# Design review: an antibody Fv against a Microbacterium Ig-like domain-containing protein

Target, an Ig-like domain-containing protein from Microbacterium: MLHSIDISQPPPPTAYCVPWVVTRGDRTHPVVMNAGKEAVDFVKVLRSDAQDGRLVDLWGQVLPTETIELCLCDSNVDDVVITIAWFRQRDGLEYVWRFVV

Starting Fv, with VH and VL each numbered sequentially: VH: QVQLVQSGAEVKKPGASVKVSCKASGYTFTDNDINWVRQATGQGLEWMGWMDPHNGNTGYAQKFQGRVTMTRNTSISTAYMELSSLRSEDTAVYYCAREKPPTVEPDLFQLDVWGQGTTVTVSS VL: QSVLTQPPSVSAAPGQKVTISCSGSSSLIGFIDVYWYQQLPGTAPKLLIYSNNKRASGIPDRFSGSKSGTSATLGITGLQTGDEADYYCGTTDFSSGVELVFGGGTKLTVL

In silico complex, binder last:
């Protein structure tokens, strides 16, 4: 009895490293940089914590090396989750990334 | 298995241009950026730029902006680097190198496979 | 002008350990991703270390990398005569675009 299973898997998707680098400092004014090689479009930033509703900032296009400072001065930074959404120019797809300070 | 094979040595006069080719094999050419790095005799490595073979996008080192053009022909899996207005200090070995796609780390420039190098000599 | 500084040369006997330093200048914006490359005489460079401390495929564990602040170190233990080469650190510099920058290189001599 001969049997052979040729399991061909699809190629893994091309990896995409999240372009954001966060410098936290004292945690109330984190600085976010686009550390990627390409501009990203329609960048939106949402903040959520236990006491505040969600806050939407519209950053638009963020070029490589551009930095944006967030102000979390009136937040409990231990409870804050920051969500960034953007579109990648190379594929036109939307990406989402979350971080804490 | 994965291989980058470059064109042969070139001798040029000042003011001319040179175009170096880099033929990829053993992988899907459009999956990985191609970088170009040069090294003058007895000197260190100097990064020149990257090119995305999928769409032709490039990023050039500021030093070479305006003199370098990086292109590709995807049908023959070949990348090209052209340097214009040559001067004697452009005499160097020119390497192409494949950039491994980043994973979850910010690893923009993992140059995991290198060509054999192409010697370009600029002299009168 | 290199924004990364390496000693021009280091030496040690076979079987010993050596370290090679790489320091970022104050003008460097980044030093997040440190690479190390080995260049044997007459050959193309070869990736040894990426992400500060991760070994590339096929690199033996006697090669190691570390980073602290704006300083990085390549460590080589159990030195062999075949380790005699030039060693380059590299990193991404974000100060005027997104550019790969290299240190000036360190010549390792195995005596």
């Amino acid at each position: 009895m001969l049997h052979s299973i040729d399991i061909s898997q699809p190629p893994p998707p091309t990896a995409y490293c999240v372009p954001w680098v966060v410098t936290r400092g004292d945690r109330t004014h984190p600085v976010v940089m686009n550390a990627g090689k390409e501009a990203v479009d329609f960048v939106k930033v949402l903040r959520s914590d236990a006491q505040d509703g969600r806050l939407v900032d519209l950053w638009g296009q963020v070029l490589p090396t551009e930095t944006i400072e967030l102000c979390l001065c009136d937040s409990n930074v231990d409870d804050v989750v920051i969500t960034i959404a953007w579109f990648r120019q190379r594929d036109g797809l939307e990406y989402v990334w979350r971080f804490v300070v | 298995q994965v291989q980058l094979v470059q064109s042969g040595a070139e001798v040029k006069k000042p003011g001319a241009s040179v175009k170096v080719s880099c033929k990829a094999s053993g992988y899907t050419f459009t999956d990985n950026d191609i970088n170009w790095v040069r090294q003058a005799t007895g000197q260190g490595l100097e990064w020149m730029g990257w090119m995305d073979p999928h769409n032709g996008n490039t990023g050039y080192a500021q030093k070479f902006q305006g003199r370098v053009t990086m292109t590709r022909n995807t049908s023959i899996s070949t990348a090209y680097m052209e340097l214009s207005s040559l001067r004697s200090e452009d005499t160097a070995v020119y390497y192409c190198a494949r950039e491994k796609p980043p994973t979850v780390e910010p690893d923009l420039f993992q140059l995991d496979v290198w060509g054999q190098g192409t010697t370009v000599t600029v002299s009168s | 002008q290199s924004v990364l500084t390496q000693p021009p040369s280091v030496s040690a006997a076979p079987g010993q350990k050596v370290t090679i330093s790489c320091s970022g200048s104050s003008s460097l914006i980044g030093f997040i991703d440190v690479y190390w490359y080995q260049q044997l005489p007459g050959t193309a460079p070869k990736l040894l270390i990426y992400s500060n401390n991760k070994r590339a495929s096929g690199i033996p564990d006697r090669f190691s990398g570390s980073k602290s602040g704006t300083s990085a170190t390549l460590g080589i233990t159990g030195l062999q005569t075949g380790d005699e080469a030039d060693y380059y650190c590299g990193t991404t510099d974000f100060s005027s675009g997104v550019e790969l920058v290299f240190g000036g290189g360190t010549k390792l001599t195995v005596l």

The structures and binding outcomes described here are all computational predictions, not measurements.

## 1. VH W50→Y

With VH W50→Y in CDR-H2, computed binding stays about level. The tryptophan lies against target K37 and R90, whereas tyrosine keeps only the K37 contact. The smaller aromatic ring appears adequate but offers no advantage, so the starting design remains the baseline.

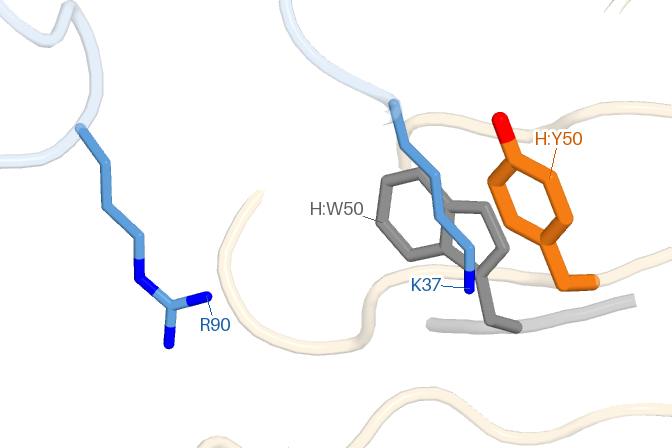
VH W50→Y beside target K37 and R90, with the old side chain in gray, the new one in orange and target residues in blue. Throughout, dashed lines are the polar contacts of just the one model drawn; the discussion ignores those that don't recur across predictions.

## 2. VH P106→L

VH P106→L in CDR-H3 makes the Fv more likely to bind, by the model. Proline only grazes target C17, while leucine settles against C17, P19 and A35. Nearby, VH T103 gains contact with target A15. The longer hydrophobic side chain probably covers a nonpolar patch that proline cannot reach. This variant becomes the baseline.

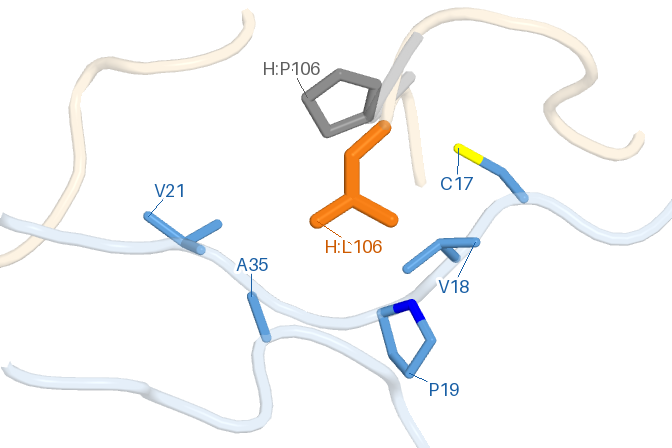
VH P106→L among target C17, V18, P19, V21 and A35.

## 3. VH F109→L

VH F109→L, also in CDR-H3, sends computed binding sharply down. Phenylalanine rests against target K37, which leucine hardly reaches. VH H54 gains contact with target R90, but the VH D33 salt bridge to R90 disappears, as do the contacts of VH T103 with target A15 and VH L106 with target P19. The ring may both cover the lysine and position the loop. VH F109 stays.

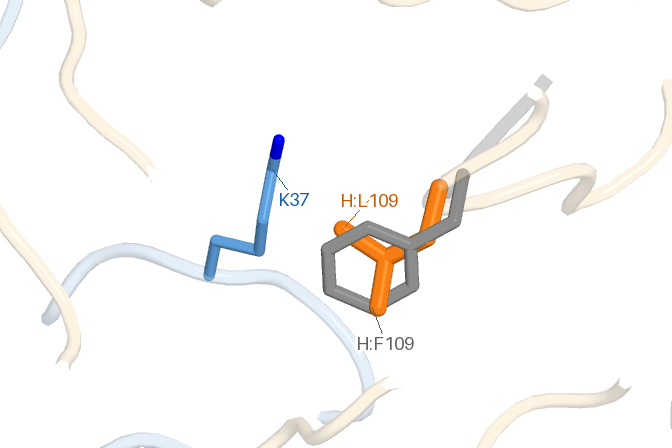
VH F109→L next to target K37.

## 4. VH F109→E

The VH F109→E variant is far less likely to bind, by the model. Glutamate could in principle pair with target K37, but the Fv can no longer be placed reliably, so there are no new contacts to interpret. An opposite charge seems a poor replacement for the ring lying along the lysine.

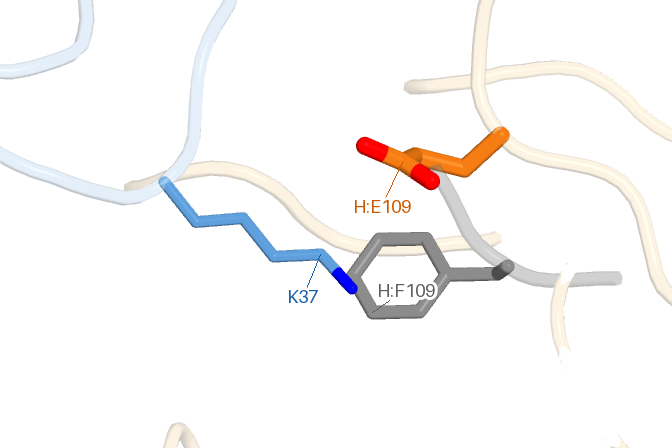
VH F109→E shown with target K37.

## 5. VH L106→Q/F109→N

Computed binding for VH L106→Q/F109→N goes down. Glutamine trades the leucine's nonpolar contacts for a hydrogen bond to the backbone of target W20, and asparagine only skims target K37. VH L108 loses its contact with K37, VH T103 leaves target A15, and VH D33 loses its bridge to target R90, although VH H54 now meets that arginine.

Lost hydrophobic packing is a plausible cause, but the cost cannot be divided between the substitutions. The contacts do not establish why the drop is milder than in variants 3 and 4. Neither substitution is kept.

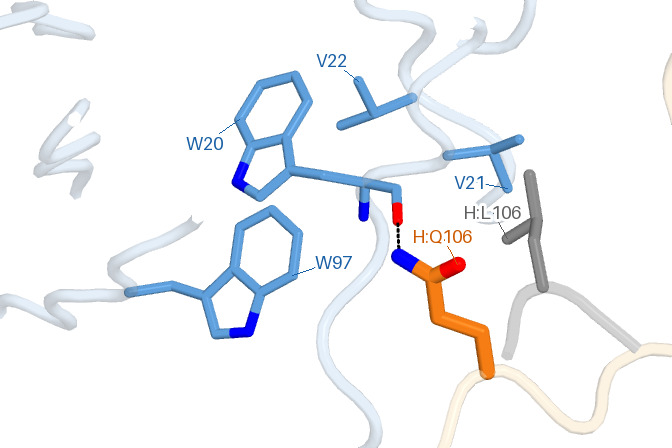
VH L106→Q with target W20, V21, V22 and W97, the old binder superimposed on the new pose.

## 6. VH F109→Q

VH F109→Q brings computed binding down steeply. Where phenylalanine lay against target K37, glutamine leaves no dependable picture of the complex. Since this side chain is neutral, charge alone is unlikely to explain variant 4. Loss of the aromatic ring is the common feature of these replacements, and the baseline retains it.

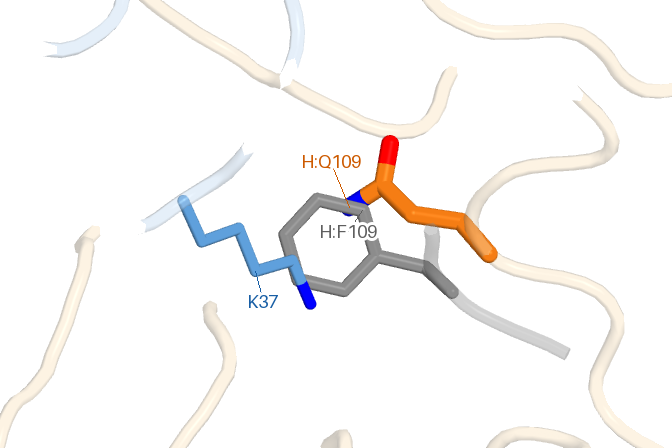
VH F109→Q alongside target K37.

## 7. VH D52→Y

With VH D52→Y in CDR-H2, the Fv is more likely to bind, by the model. Tyrosine gives up the aspartate's salt bridge to target R90 while staying against that side chain. Target E38 gains a contact with VH W50 and a hydrogen bond from VH N57, and VH T103 leaves target A15.

An aromatic ring suits arginine's flat guanidinium group, and removing a negative charge may let the loop approach E38. The substitution joins VH L106 in the baseline.

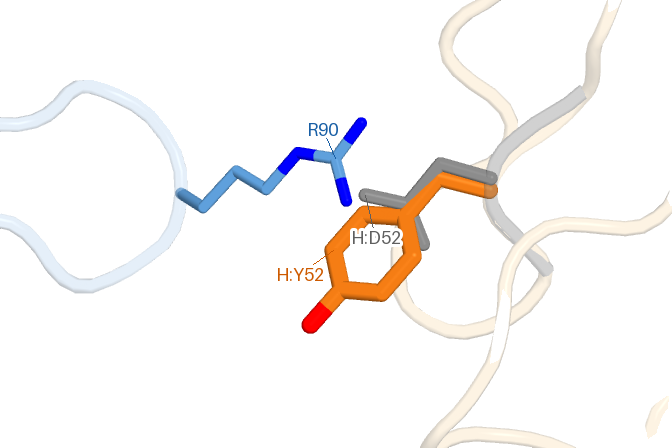
VH D52→Y beside target R90.

## 8. VH V104→E / VL F94→Y

Pairing VH V104→E in CDR-H3 with VL F94→Y in CDR-L3 moves computed binding up. Tyrosine preserves the phenylalanine's contacts with target M33, A35 and T65 and adds a hydrogen bond to the A35 backbone. VH position 104 only brushes target C17 before and after, while VH L108 gains contact with target G36.

The hydrogen bond is an attractive explanation, but neither substitution is tested alone. Both enter the baseline.

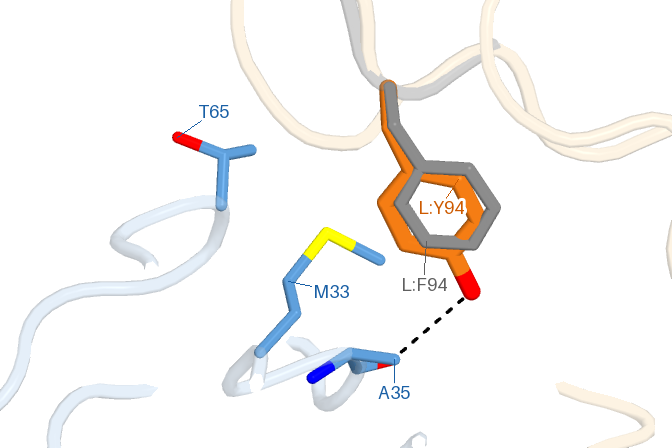
VL F94→Y against target M33, A35 and T65.

## 9. VH E99→M / VL G97→R

VH E99→M / VL G97→R leaves the Fv much less likely to bind, by the model. In the baseline, the CDR-H3 glutamate forms a salt bridge with target K37, and the CDR-L3 glycine lightly touches target T65. The variant has no trustworthy bound arrangement. Losing the charge pair, crowding the glycine's site with arginine, or both could be responsible. The pair is dropped.

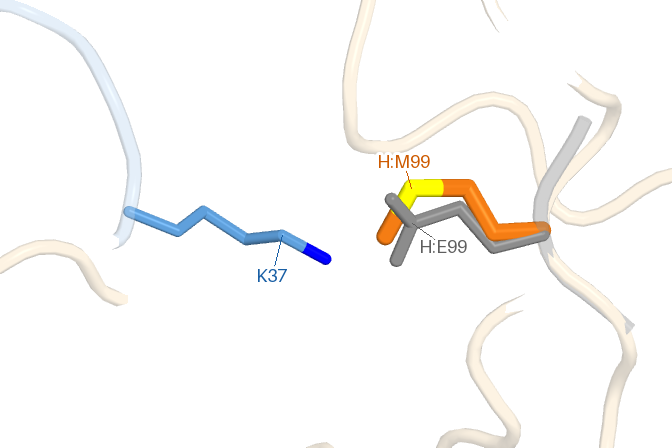
VH E99→M near target K37, with the variant superimposed on the earlier design's pose.

## 10. VH E105→F

After VH E105→F in CDR-H3, computed binding is essentially unchanged. Both side chains make only glancing contact with target C17. The position seems peripheral enough that neither charge nor aromatic bulk matters much, and the baseline keeps its glutamate.

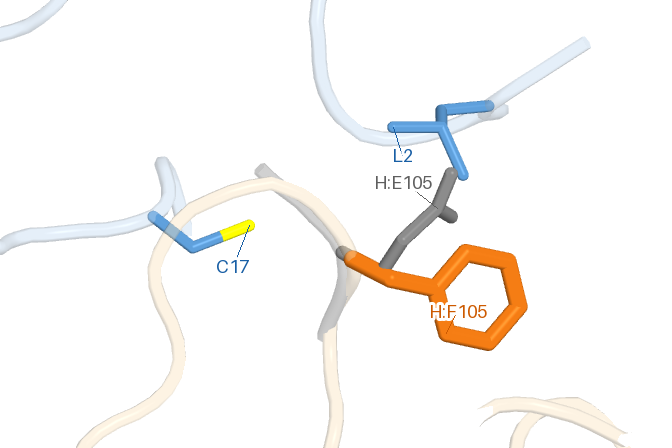
VH E105→F with target L2 and C17, the old binder overlaid on the new pose.

## 11. VH L106→N

VH L106→N takes computed binding down. Leucine's close fit against target C17, P19 and A35 gives way to faint contacts with those residues, V18 and V21. VL Y94 also loses its hydrogen bond to the A35 backbone. Together with variant 2, this suggests that the patch needs both reach and hydrophobic character. Leucine is retained.

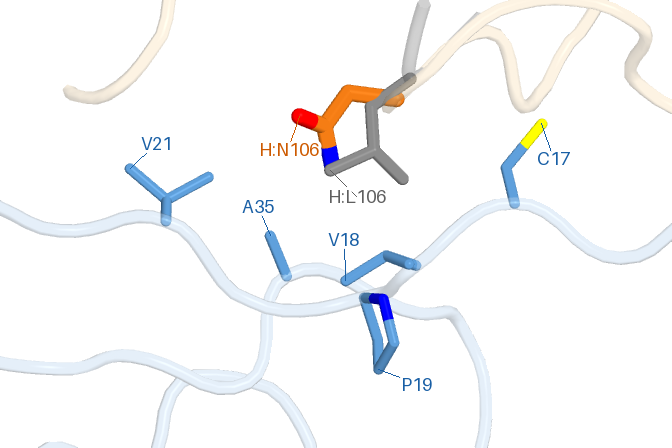
VH L106→N among target C17, V18, P19, V21 and A35.

## 12. VH W50→E

By the model, the VH W50→E variant is less likely to bind. Tryptophan contacts target K37 and E38, whereas glutamate keeps only K37 and forms a salt bridge with it. VH L108 gains a backbone hydrogen bond to K37, but VH D33 loses its bridge to that lysine and VH L106 leaves target A35.

The new acid may simply displace an existing partner while sacrificing aromatic surface, which the tolerated tyrosine of variant 1 still supplies. VH W50 stays.

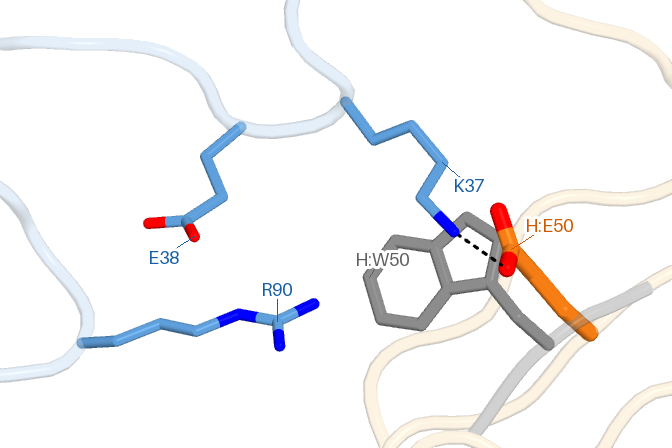
VH W50→E beside target K37, E38 and R90.

## 13. VH Y52→D/E104→P

With VH Y52→D/E104→P, computed binding goes down a long way. Aspartate restores the salt bridge to target R90 but puts a negative charge near target E38. Proline, like the glutamate it replaces, scarcely meets target C17, and VH L106 loses contact with target P19.

Repulsion from E38 would agree with variant 7, and proline may also distort CDR-H3. Their shares cannot be separated here, and the baseline stands.

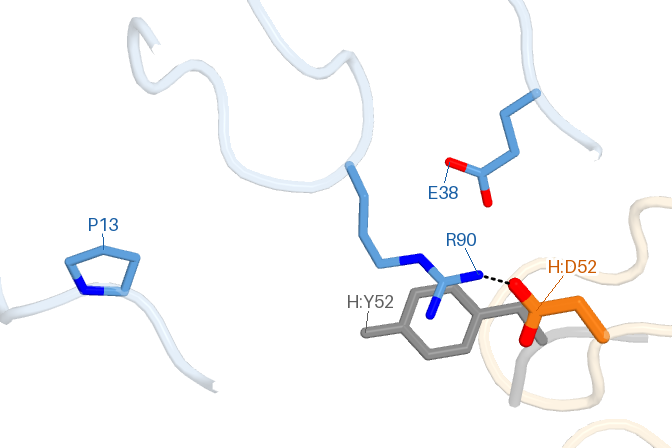
VH Y52→D with target P13, E38 and R90.

## 14. VH L108→F

VH L108→F in CDR-H3 makes binding less likely, by the model. Leucine sits against target G36 and K37, and phenylalanine keeps both while reaching A35 as well. These contacts do not explain the decline, although the larger ring might fit awkwardly. The substitution is not carried forward.

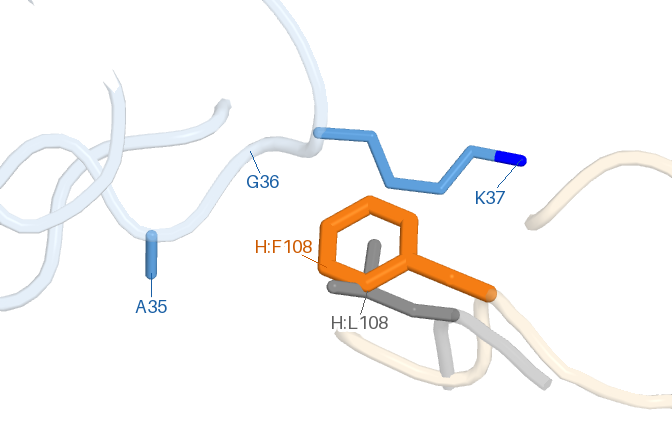
VH L108→F against target A35, G36 and K37.

## 15. VH N57→R

The VH N57→R variant, altered in CDR-H2, is about as likely to bind as the baseline, by the model. A salt bridge to target E38 replaces the asparagine's hydrogen bond. The cost of ordering and desolvating arginine may cancel the added attraction, and VH N57 remains.

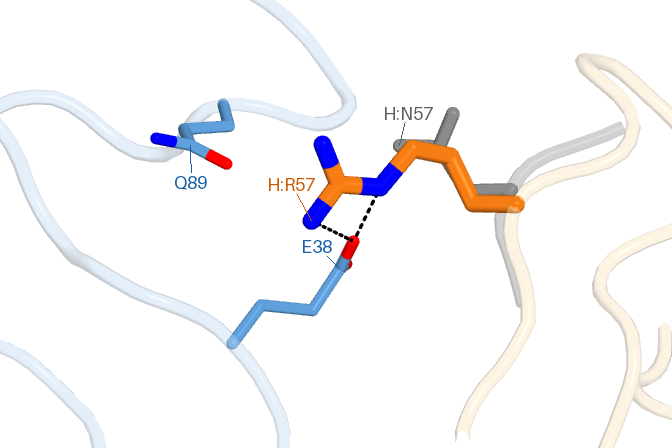
VH N57→R near target E38 and Q89.

## 16. VL V98→E

For VL V98→E in CDR-L3, computed binding goes down. Valine lies against target K37, but glutamate contacts target T65 and forms no bridge to the lysine. Contacts are also lost between VH W50 and target E38, VH L108 and target G36, and VL Y94 and target T65. A compact nonpolar residue appears to preserve the surrounding fit better, and valine is kept.

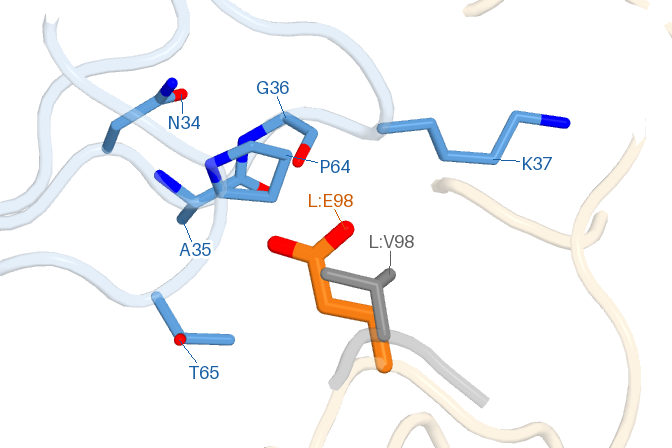
VL V98→E among target N34, A35, G36, K37, P64 and T65.

## The best design and what the target wants

Variant 8 is the best of the series and, by the model, far more likely to bind than the start. It carries VH D52→Y/V104→E/P106→L and VL F94→Y, and its interface is predicted with confidence.

Final Fv: VH: QVQLVQSGAEVKKPGASVKVSCKASGYTFTDNDINWVRQATGQGLEWMGWMYPHNGNTGYAQKFQGRVTMTRNTSISTAYMELSSLRSEDTAVYYCAREKPPTEELDLFQLDVWGQGTTVTVSS VL: QSVLTQPPSVSAAPGQKVTISCSGSSSLIGFIDVYWYQQLPGTAPKLLIYSNNKRASGIPDRFSGSKSGTSATLGITGLQTGDEADYYCGTTDYSSGVELVFGGGTKLTVL

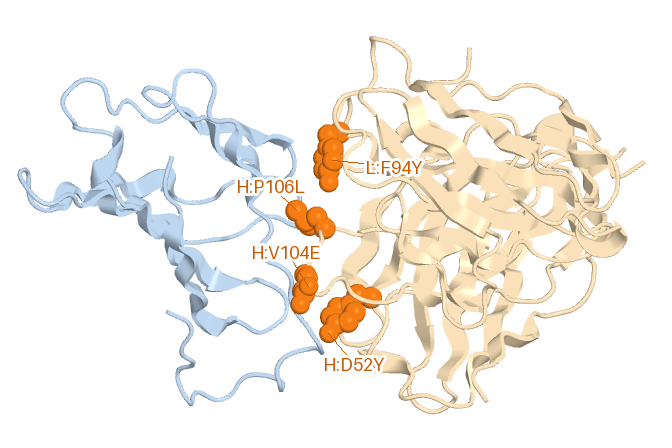
The final complex, with the target in pale blue, the Fv in pale orange and side chains that differ from the start as orange spheres.

The predictions favor a binder that surrounds target K37, with acids at VH D33 and E99 for its charge and VH W50, L108, F109 and VL V98 for packing. They favor phenylalanine at VH 109, an aromatic ring at VH 50, leucine over phenylalanine at VH 108, and valine over glutamate at VL 98. Replacing the lysine's packing partners with further acids lowers computed binding wherever it is tried.

Around this center, the model prefers hydrophobic leucine at VH 106 for target C17, P19 and A35, and tyrosine over aspartate at VH 52, where target R90 lies near acidic E38. VH D33 still provides a salt bridge to R90, and either asparagine or arginine at VH 57 can engage E38. VL Y94 covers target M33, A35 and T65 and hydrogen-bonds to the backbone, though its predicted benefit is shown only together with VH E104. VH P102 and VL I32 contact target C17 and V21 respectively and remain untested, while VH 105 appears tolerant. Overall, the predictions favor keeping well-fitted nonpolar packing and avoiding trades of that packing for an extra polar bond.